# Binder design against a putative pterin-4-alpha-carbinolamine dehydratase

The surface our binder covers is the exposed edge of a beta sheet, together with the neighbouring loops and one face of a helix. It belongs to a putative pterin-4-alpha-carbinolamine dehydratase, and it is largely acidic, with a few hydrophobic side chains among the glutamates.

Here is the target: MNTLNNQPCEACRADAPEVSEQEKESLFPQIPEWIQVEEDGVEKLQRHFSFRNFEQALAFTNQVGQLAEREGHHPAILTEYGKVTVTWWTHKINGLHRNDFICAAKTDTLLDQ

And here is the starting minibinder, 63 residues long: QRRTRRYMYVDGTRYEYARRGDYIYAVSRAGEELVFEADDGEDDATTARRNLERYAAEKRRLR

Co-folded model of the target and the binder:
Amino acid sequence: MNTLNNQPCEACRADAPEVSEQEKESLFPQIPEWIQVEEDGVEKLQRHFSFRNFEQALAFTNQVGQLAEREGHHPAILTEYGKVTVTWWTHKINGLHRNDFICAAKTDTLLDQ
Amino acid sequence: QRRTRRYMYVDGTRYEYARRGDYIYAVSRAGEELVFEADDGEDDATTARRNLERYAAEKRRLR
């Protein structure tokens, strides 16, 4: 059972450690469509979402934005014709926190309705 | 110059992967290199994951 999408985001202290490689082994199976990217030394979670047109892509973008506001944690969202790229990471630690995995899992549930 | 490195975790193993022409190269943390044909009809992450999952399943079967 995937339990990440049922958890609220936690408060993240500025000194919180990044998720460990061992933790990632249990977390990534719960968000199998997501990859890890590294940009300028910062690890992030990323997934591409495909849609028929820009209107549907924009609607999905707004759903992700609403999720971010509810969780108090915010991603980068890139909206293109027929495609939305969502990138989660935790700015204050410059890397990945458990909240990023929680929010990635919740982002996936937006597709299920 | 800015560059993005891409990784995925399959069966507990981390792979870095990249597209080079018609192929996707994946390298495990231990240095094992795998090469898959890219599929222009799907994104590289989907192609890499499918092939790495198949490879991981084959390894389990032979053990």

Nothing here is measured: the structures are computed, and each shift in binding reflects how a prediction rates that variant's interface.

At the outset, the binder's first strand runs along the sheet edge, with Arg5 and Tyr7 making backbone hydrogen bonds to target Glu38 and Gln36. Binder Tyr9 and Arg29 meet the target's helix, while Arg49, on the binder's own helix, reaches target Pro32 and Glu33. Each trial alters the best design so far, which we call the parent.

1. We begin with asparagine in place of Arg3, and predicted binding stays about the same. Either side chain, in the binder's opening loop, only grazes target Glu38, Glu39 and Asp40. Being near acidic residues apparently earns this arginine little, and the starting design remains the parent.

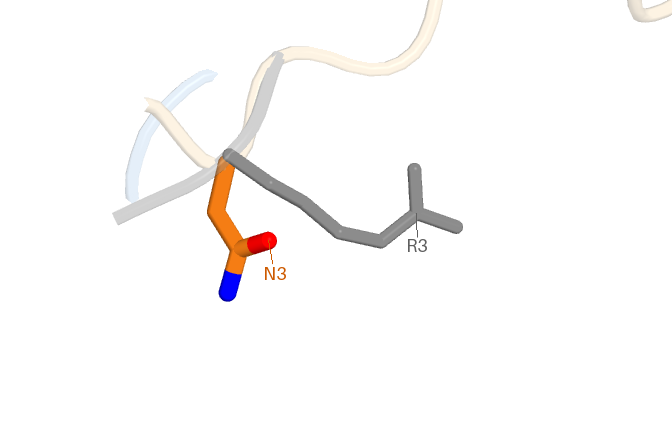
Asparagine (orange) in place of Arg3 (gray), with no target residue, blue in these close-ups, near enough to be drawn. Here and below, any dashes link polar atoms that lie close in one sampled model; a bond that most other predictions lack is treated as absent in the text.

2. With tyrosine in place of Arg2, glutamate in place of Tyr9 and lysine in place of Arg29, the binder is predicted to bind more weakly. In the parent, Arg2 lies against target Asp40, Tyr9 rests on target Lys24 and Phe28, and both Tyr9 and Arg29 bond to target Glu21. The variant cannot be placed reliably. An acid beside that glutamate is a plausible culprit, though the three changes are not separated.

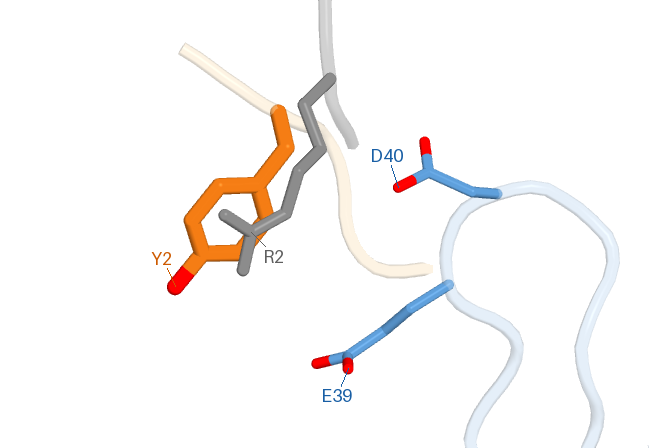
Tyrosine in place of Arg2, overlaid on the parent's pose, with target Glu39 and Asp40.

3. Tyrosine in place of Arg6, with alanine in place of Arg54, comes out ahead in the prediction. On the first strand, arginine touches target Ile35, whereas tyrosine covers both Ile35 and Val37. A ring plausibly suits these hydrophobic neighbours, even as binder Thr4 and Tyr17 lose touch with them. Helix position 54 makes no lasting contact but could contribute indirectly. Both changes carry forward.

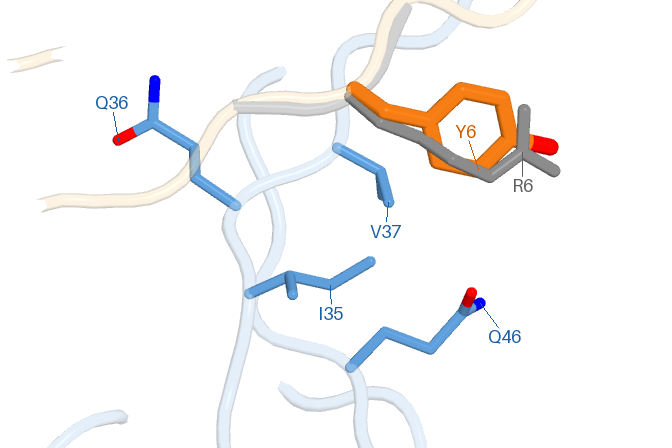
Tyrosine in place of Arg6, with target Ile35, Gln36, Val37 and Gln46.

4. Next come asparagine in place of Gln1, phenylalanine in place of Tyr7 and glutamate in place of Asp43, and the design is predicted to bind more tightly. Phe7 gives up a hydrogen bond to target Glu38 but keeps its backbone bond and packing with Gln36. In a binder loop, Asp43 hardly reaches target His48, while the longer glutamate lies against it and forms a salt bridge with target Lys83. That reach may matter, but binder Arg5 also gains a salt bridge to target Glu38, and binder Thr4 regains target Val37. Position 1 stays free, and all three changes are kept.

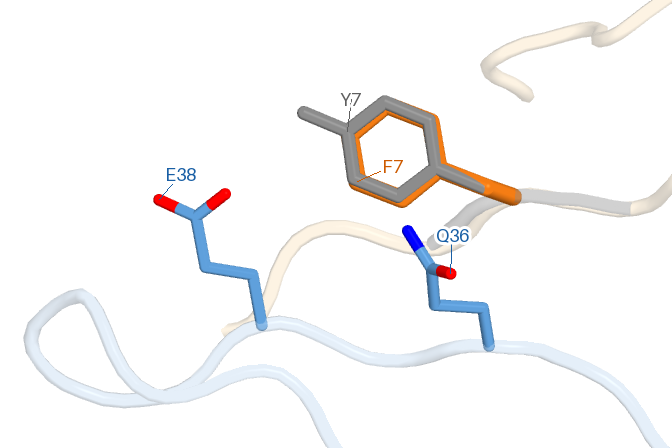
Phenylalanine in place of Tyr7, with target Gln36 and Glu38.

5. Histidine in place of Arg2, leucine in place of Tyr6 and glutamine in place of Arg49 leave the design far behind in the prediction. His2 still meets target Asp40, but Leu6 holds only Val37 of the target's hydrophobic pair. Gln49 keeps the hydrogen bond to the backbone of target Pro32 and loses every contact with target Glu33, including the salt bridge. Losing that charge pair is a likely part of the cost.

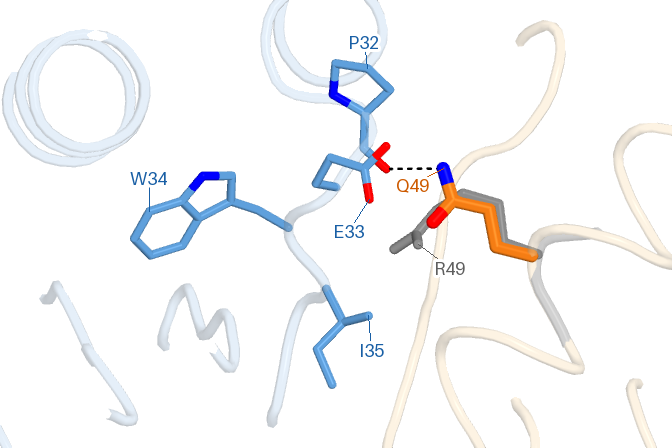
Glutamine in place of Arg49, with target Pro32, Glu33, Trp34 and Ile35.

6. Put leucine in place of Thr4 and aspartate in place of Arg5, and the binder is predicted to bind much more weakly. The parent's Thr4 sits against target Val37 and Glu39, and its Arg5 pairs with target Glu38 through both backbone and charge. The variant has no dependable pose, but aspartate would be expected to turn that attraction into repulsion.

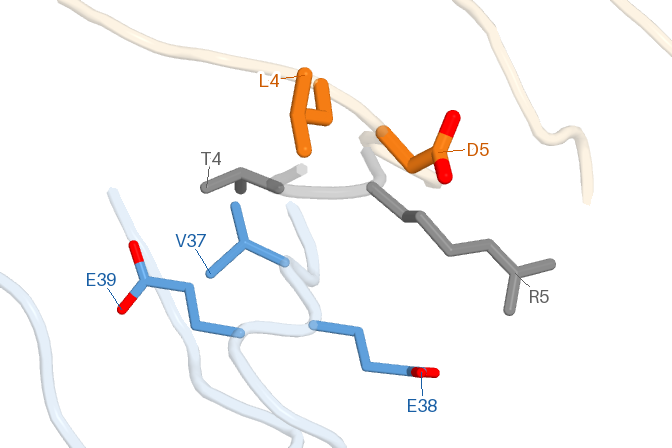
Aspartate in place of Arg5 and leucine in place of Thr4, overlaid on the parent's pose, with target Val37, Glu38 and Glu39.

7. Alanine in place of Asp22, on its own, comes out ahead in the prediction. Neither residue at this binder loop position has a steady partner on the target, so the contacts do not explain the gain. Shedding a negative charge might help against an acidic surface. Ala22 joins the parent.

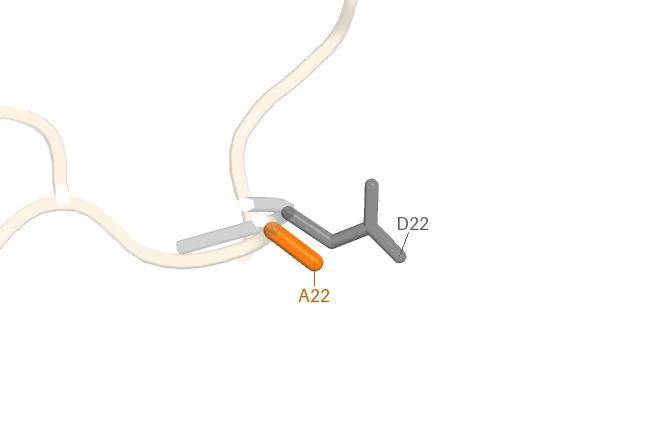
Alanine in place of Asp22, with no target residue close enough to show.

8. Now we take asparagine in place of Arg3, isoleucine in place of Val10 and threonine in place of Ser28, and predicted binding is much weaker. Asn3 only skims the target, and strand positions 10 and 28 do not engage it. Elsewhere, target Glu21 trades its salt bridge with binder Arg29 for one with Arg14, and binder Arg5 and Glu43 lose packing, although Tyr9 gains contacts. Added bulk in the binder's sheet may be shifting the interface.

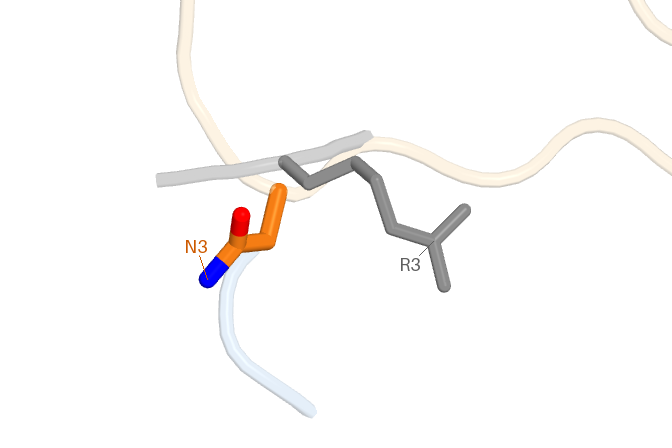
Asparagine in place of Arg3, with no target residue within drawing range.

9. The design with tyrosine in place of Arg2, lysine in place of Thr4 and phenylalanine in place of Met8 falls far behind in the prediction. In the parent, Arg2 forms a salt bridge with target Asp40, Thr4 touches target Val37 and Glu39, and Met8 leans on target Ile35. With the variant's position uncertain, we cannot tell whether the missing arginine or the bulkier side chains matter more.

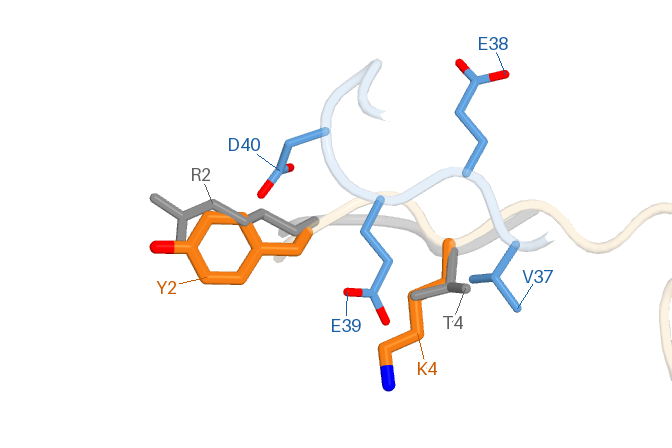
Lysine in place of Thr4 and tyrosine in place of Arg2, with target Val37, Glu38, Glu39 and Asp40.

10. Tryptophan in place of Arg5, asparagine in place of Phe7 and phenylalanine in place of Arg49 give a design predicted to bind far more weakly. No trustworthy pose emerges. The changes remove the arginines facing target Glu38 and Glu33, along with the ring on target Gln36. A phenylalanine side chain cannot donate Arg49's hydrogen bonds to the target backbone, which probably adds to the loss.

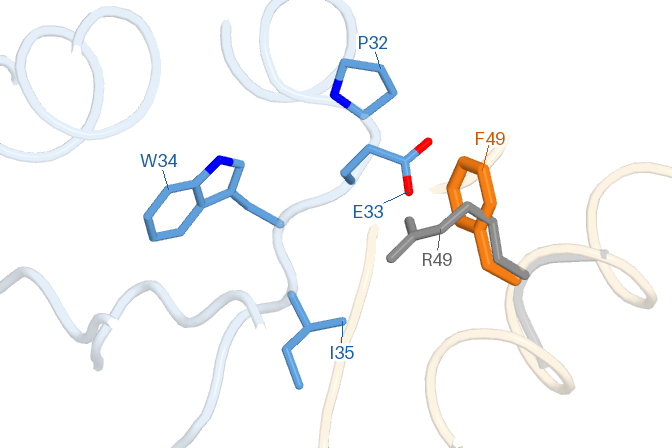
Phenylalanine in place of Arg49, overlaid on the parent's pose, with target Pro32, Glu33, Trp34 and Ile35.

11. With tryptophan in place of Tyr6, glutamate in place of Arg29 and leucine in place of Arg49, the binder comes out far behind in the prediction. Its placement is unresolved, so we reason from the parent. Glu29 would face target Glu21 with a like charge, and Leu49 could not hydrogen-bond to the target's loop. Whether the larger ring fits on target Val37 remains open.

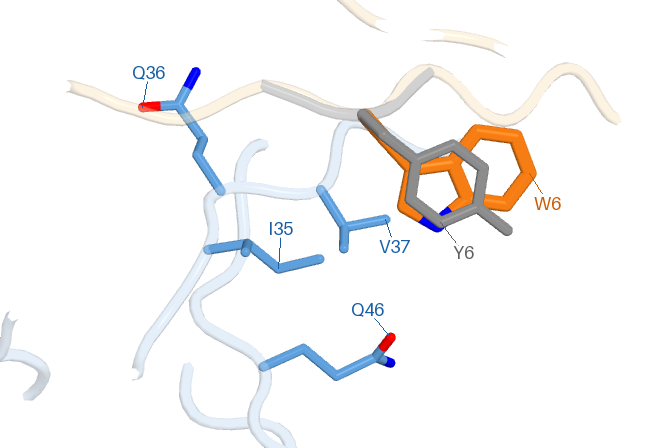
Tryptophan in place of Tyr6, with target Ile35, Gln36, Val37 and Gln46.

12. Isoleucine in place of Val10, this time alone, comes out about level in the prediction, and the parent stands. Neither side chain holds on to the target. Since Asn3 alone is also neutral in the starting design, suspicion for trial 8 moves toward Thr28 or the combination.

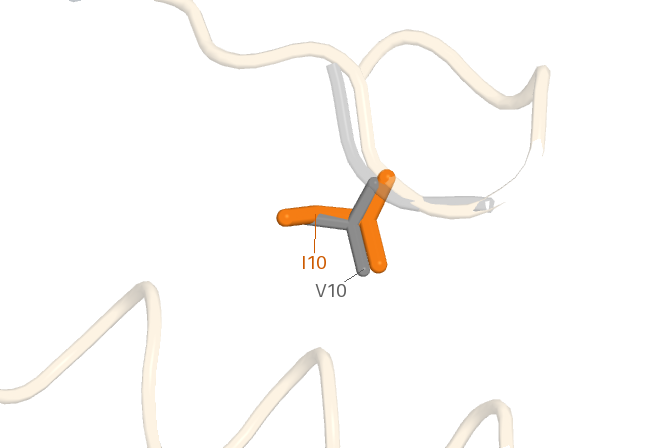
Isoleucine in place of Val10, with no target residue near enough to appear.

13. Glutamate in place of Tyr9 gives a binder predicted to bind much more weakly. The tyrosine hydrogen-bonds to target Glu21 and nestles against target Lys24, Phe28 and Gln36, whereas the variant finds no convincing position. Here the loss belongs to a single change. The likely reason is that glutamate removes a broad aromatic surface and also brings negative charge toward Glu21.

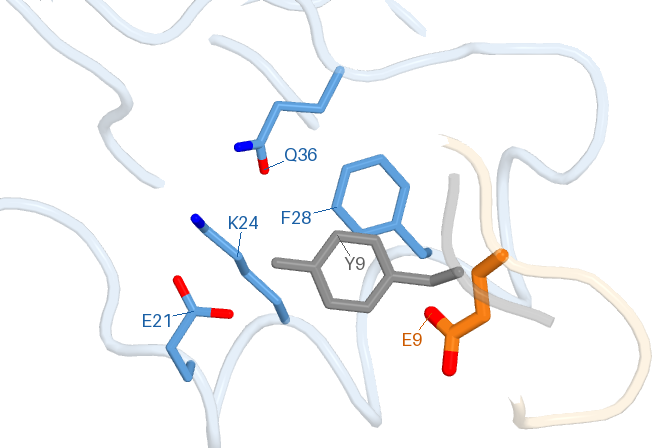
Glutamate in place of Tyr9, with target Glu21, Lys24, Phe28 and Gln36.

14. This trial has arginine in place of Tyr6, alanine in place of Met8 and isoleucine in place of Val10, and it lands far behind in the prediction. Position 6 moves from target Val37 to Ile35, and Ala8 loses methionine's contact with Ile35, although binder Ala45 now touches it. Binder Arg49 also drops its hydrogen bond to the backbone of target Glu33. As Ile10 alone is neutral, thinner hydrophobic cover from positions 6 and 8 is a reasonable reading.

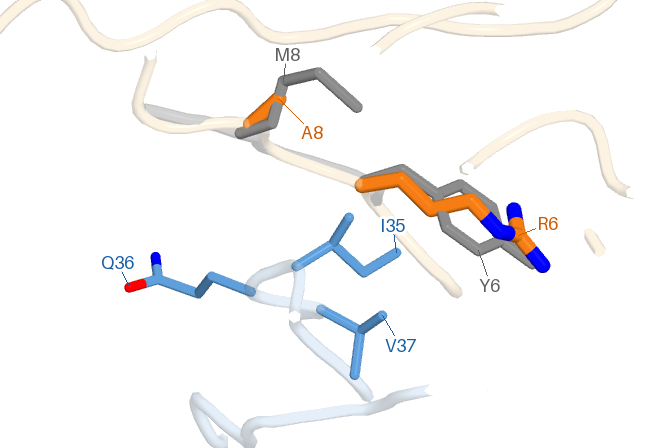
Arginine in place of Tyr6 and alanine in place of Met8, with target Ile35, Gln36 and Val37.

15. With asparagine in place of Arg3, arginine in place of Gly41 and threonine in place of Glu53, the design is predicted to bind more tightly. Asn3 merely brushes target Glu38, Glu39 and Asp40, and neither loop position 41 nor helix position 53 makes steady contact, so the interface offers no clear explanation. The net charge does become more positive, as in trial 7. All three changes pass into the parent.

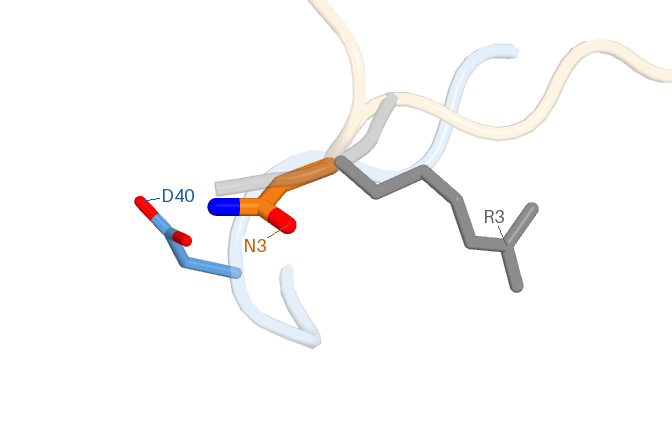
Asparagine in place of Arg3, with target Asp40.

16. Histidine in place of Tyr6, glutamine in place of Tyr9 and serine in place of Glu43 put the binder far behind in the prediction. It cannot be docked with confidence. Smaller polar residues replace the tyrosines on target Val37 and Phe28, and serine has neither the length nor the charge to pair with target Lys83. Any of these could contribute.

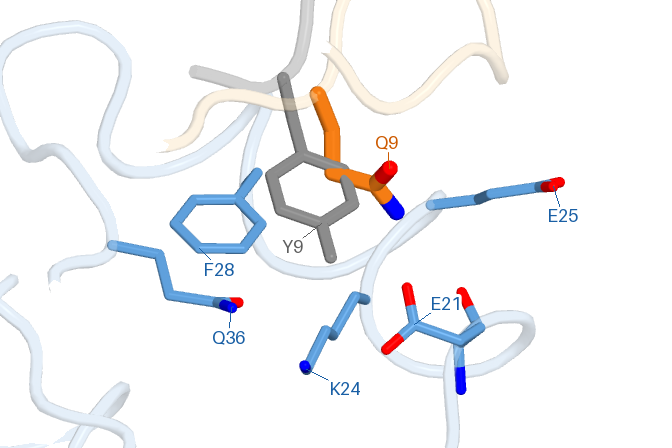
Glutamine in place of Tyr9, with target Glu21, Lys24, Glu25, Phe28 and Gln36.

17. Given glutamine in place of Arg14, arginine in place of the binder's own Glu33 and glutamine in place of Arg63, the design is predicted to bind more weakly. On the second strand, Arg14 only grazes target Glu21, and Gln14 does likewise with target Glu21 and Gln36. The other two positions have no steady partners, so direct contacts leave this result unexplained.

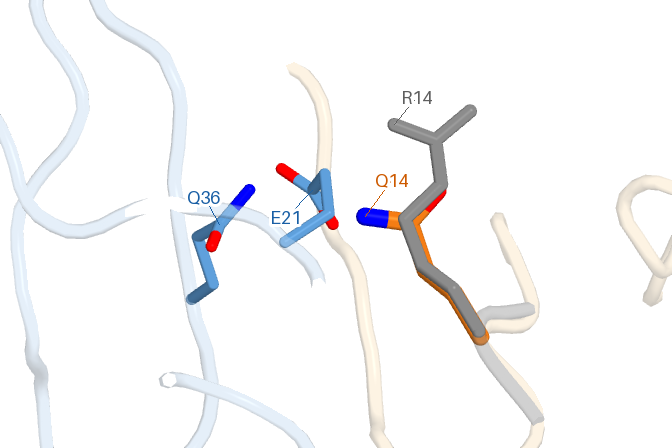
Glutamine in place of Arg14, with target Glu21 and Gln36.

18. We try histidine in place of Phe7, tyrosine in place of Arg14 and glutamate in place of Arg29, and the variant comes out far behind in the prediction. Its pose is too uncertain to read. Target Glu21 would lose two nearby arginines, including its salt-bridge partner, and face an acid instead. Histidine may also cover target Gln36 less well than phenylalanine does.

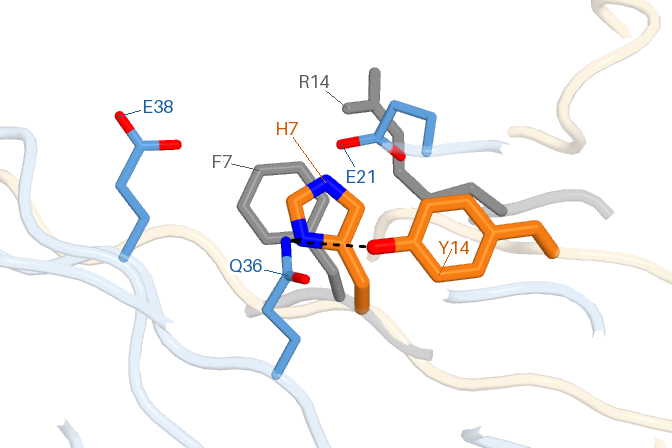
Histidine in place of Phe7 and tyrosine in place of Arg14, with target Glu21, Gln36 and Glu38.

19. A binder with methionine in place of Arg5, glutamate in place of Tyr9 and glutamine in place of Glu43 is predicted to bind far more weakly. It has no well-defined place on the target. Glu9 could account for that alone, as trial 13 shows, and the two neutral replacements also rule out the parent's salt bridges to target Glu38 and Lys83.

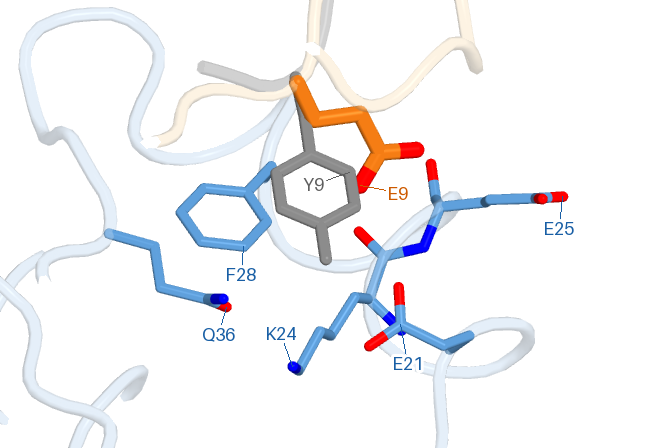
Glutamate in place of Tyr9, overlaid on the parent's pose, with target Glu21, Lys24, Glu25, Phe28 and Gln36.

The best design overall is the one from trial 15: NRNTRYFMYVDGTRYEYARRGAYIYAVSRAGEELVFEADDREEDATTARRNLTAYAAEKRRLR

It carries Asn1, Asn3, Tyr6, Phe7, Ala22, Arg41, Glu43, Thr53 and Ala54. Its interface is modelled with confidence, and it is predicted to bind far more tightly than the starting design.

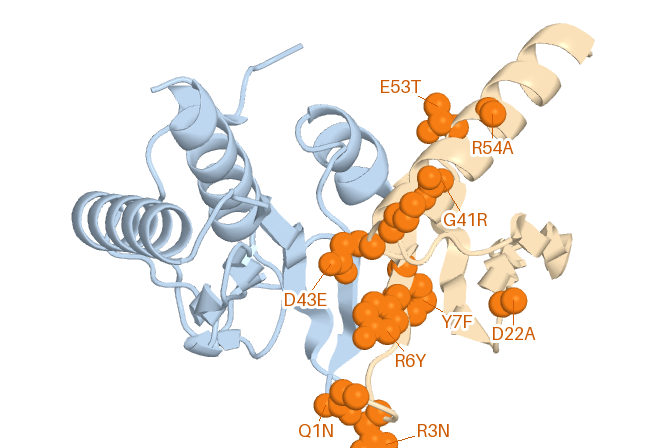
The whole final complex, with the target pale blue, the binder pale orange and side chains that differ from the start as orange spheres.

So what does this target want? The predictions favor a binder strand paired with the backbone of target Gln36 and Glu38. Along it, they favor arginine at position 5 for target Glu38, tyrosine at 6 over target Val37 and an aromatic ring at 7 against target Gln36. The clearest single case is tyrosine at 9, lying on target Lys24 and Phe28 and bonding to Glu21.

Around that strand, the favored design holds target Glu21 with Arg29, target Pro32 and Glu33 with Arg49, and target His48 and Lys83 with Glu43, although the evidence for these comes from combined changes. Removing the acid at binder position 22 also helps in the prediction, without any steady contact. The designs to avoid, by these predictions, put acids at positions 5, 9 or 29, strip the arginine from 49, or thin the hydrophobic cover at 6 and 8.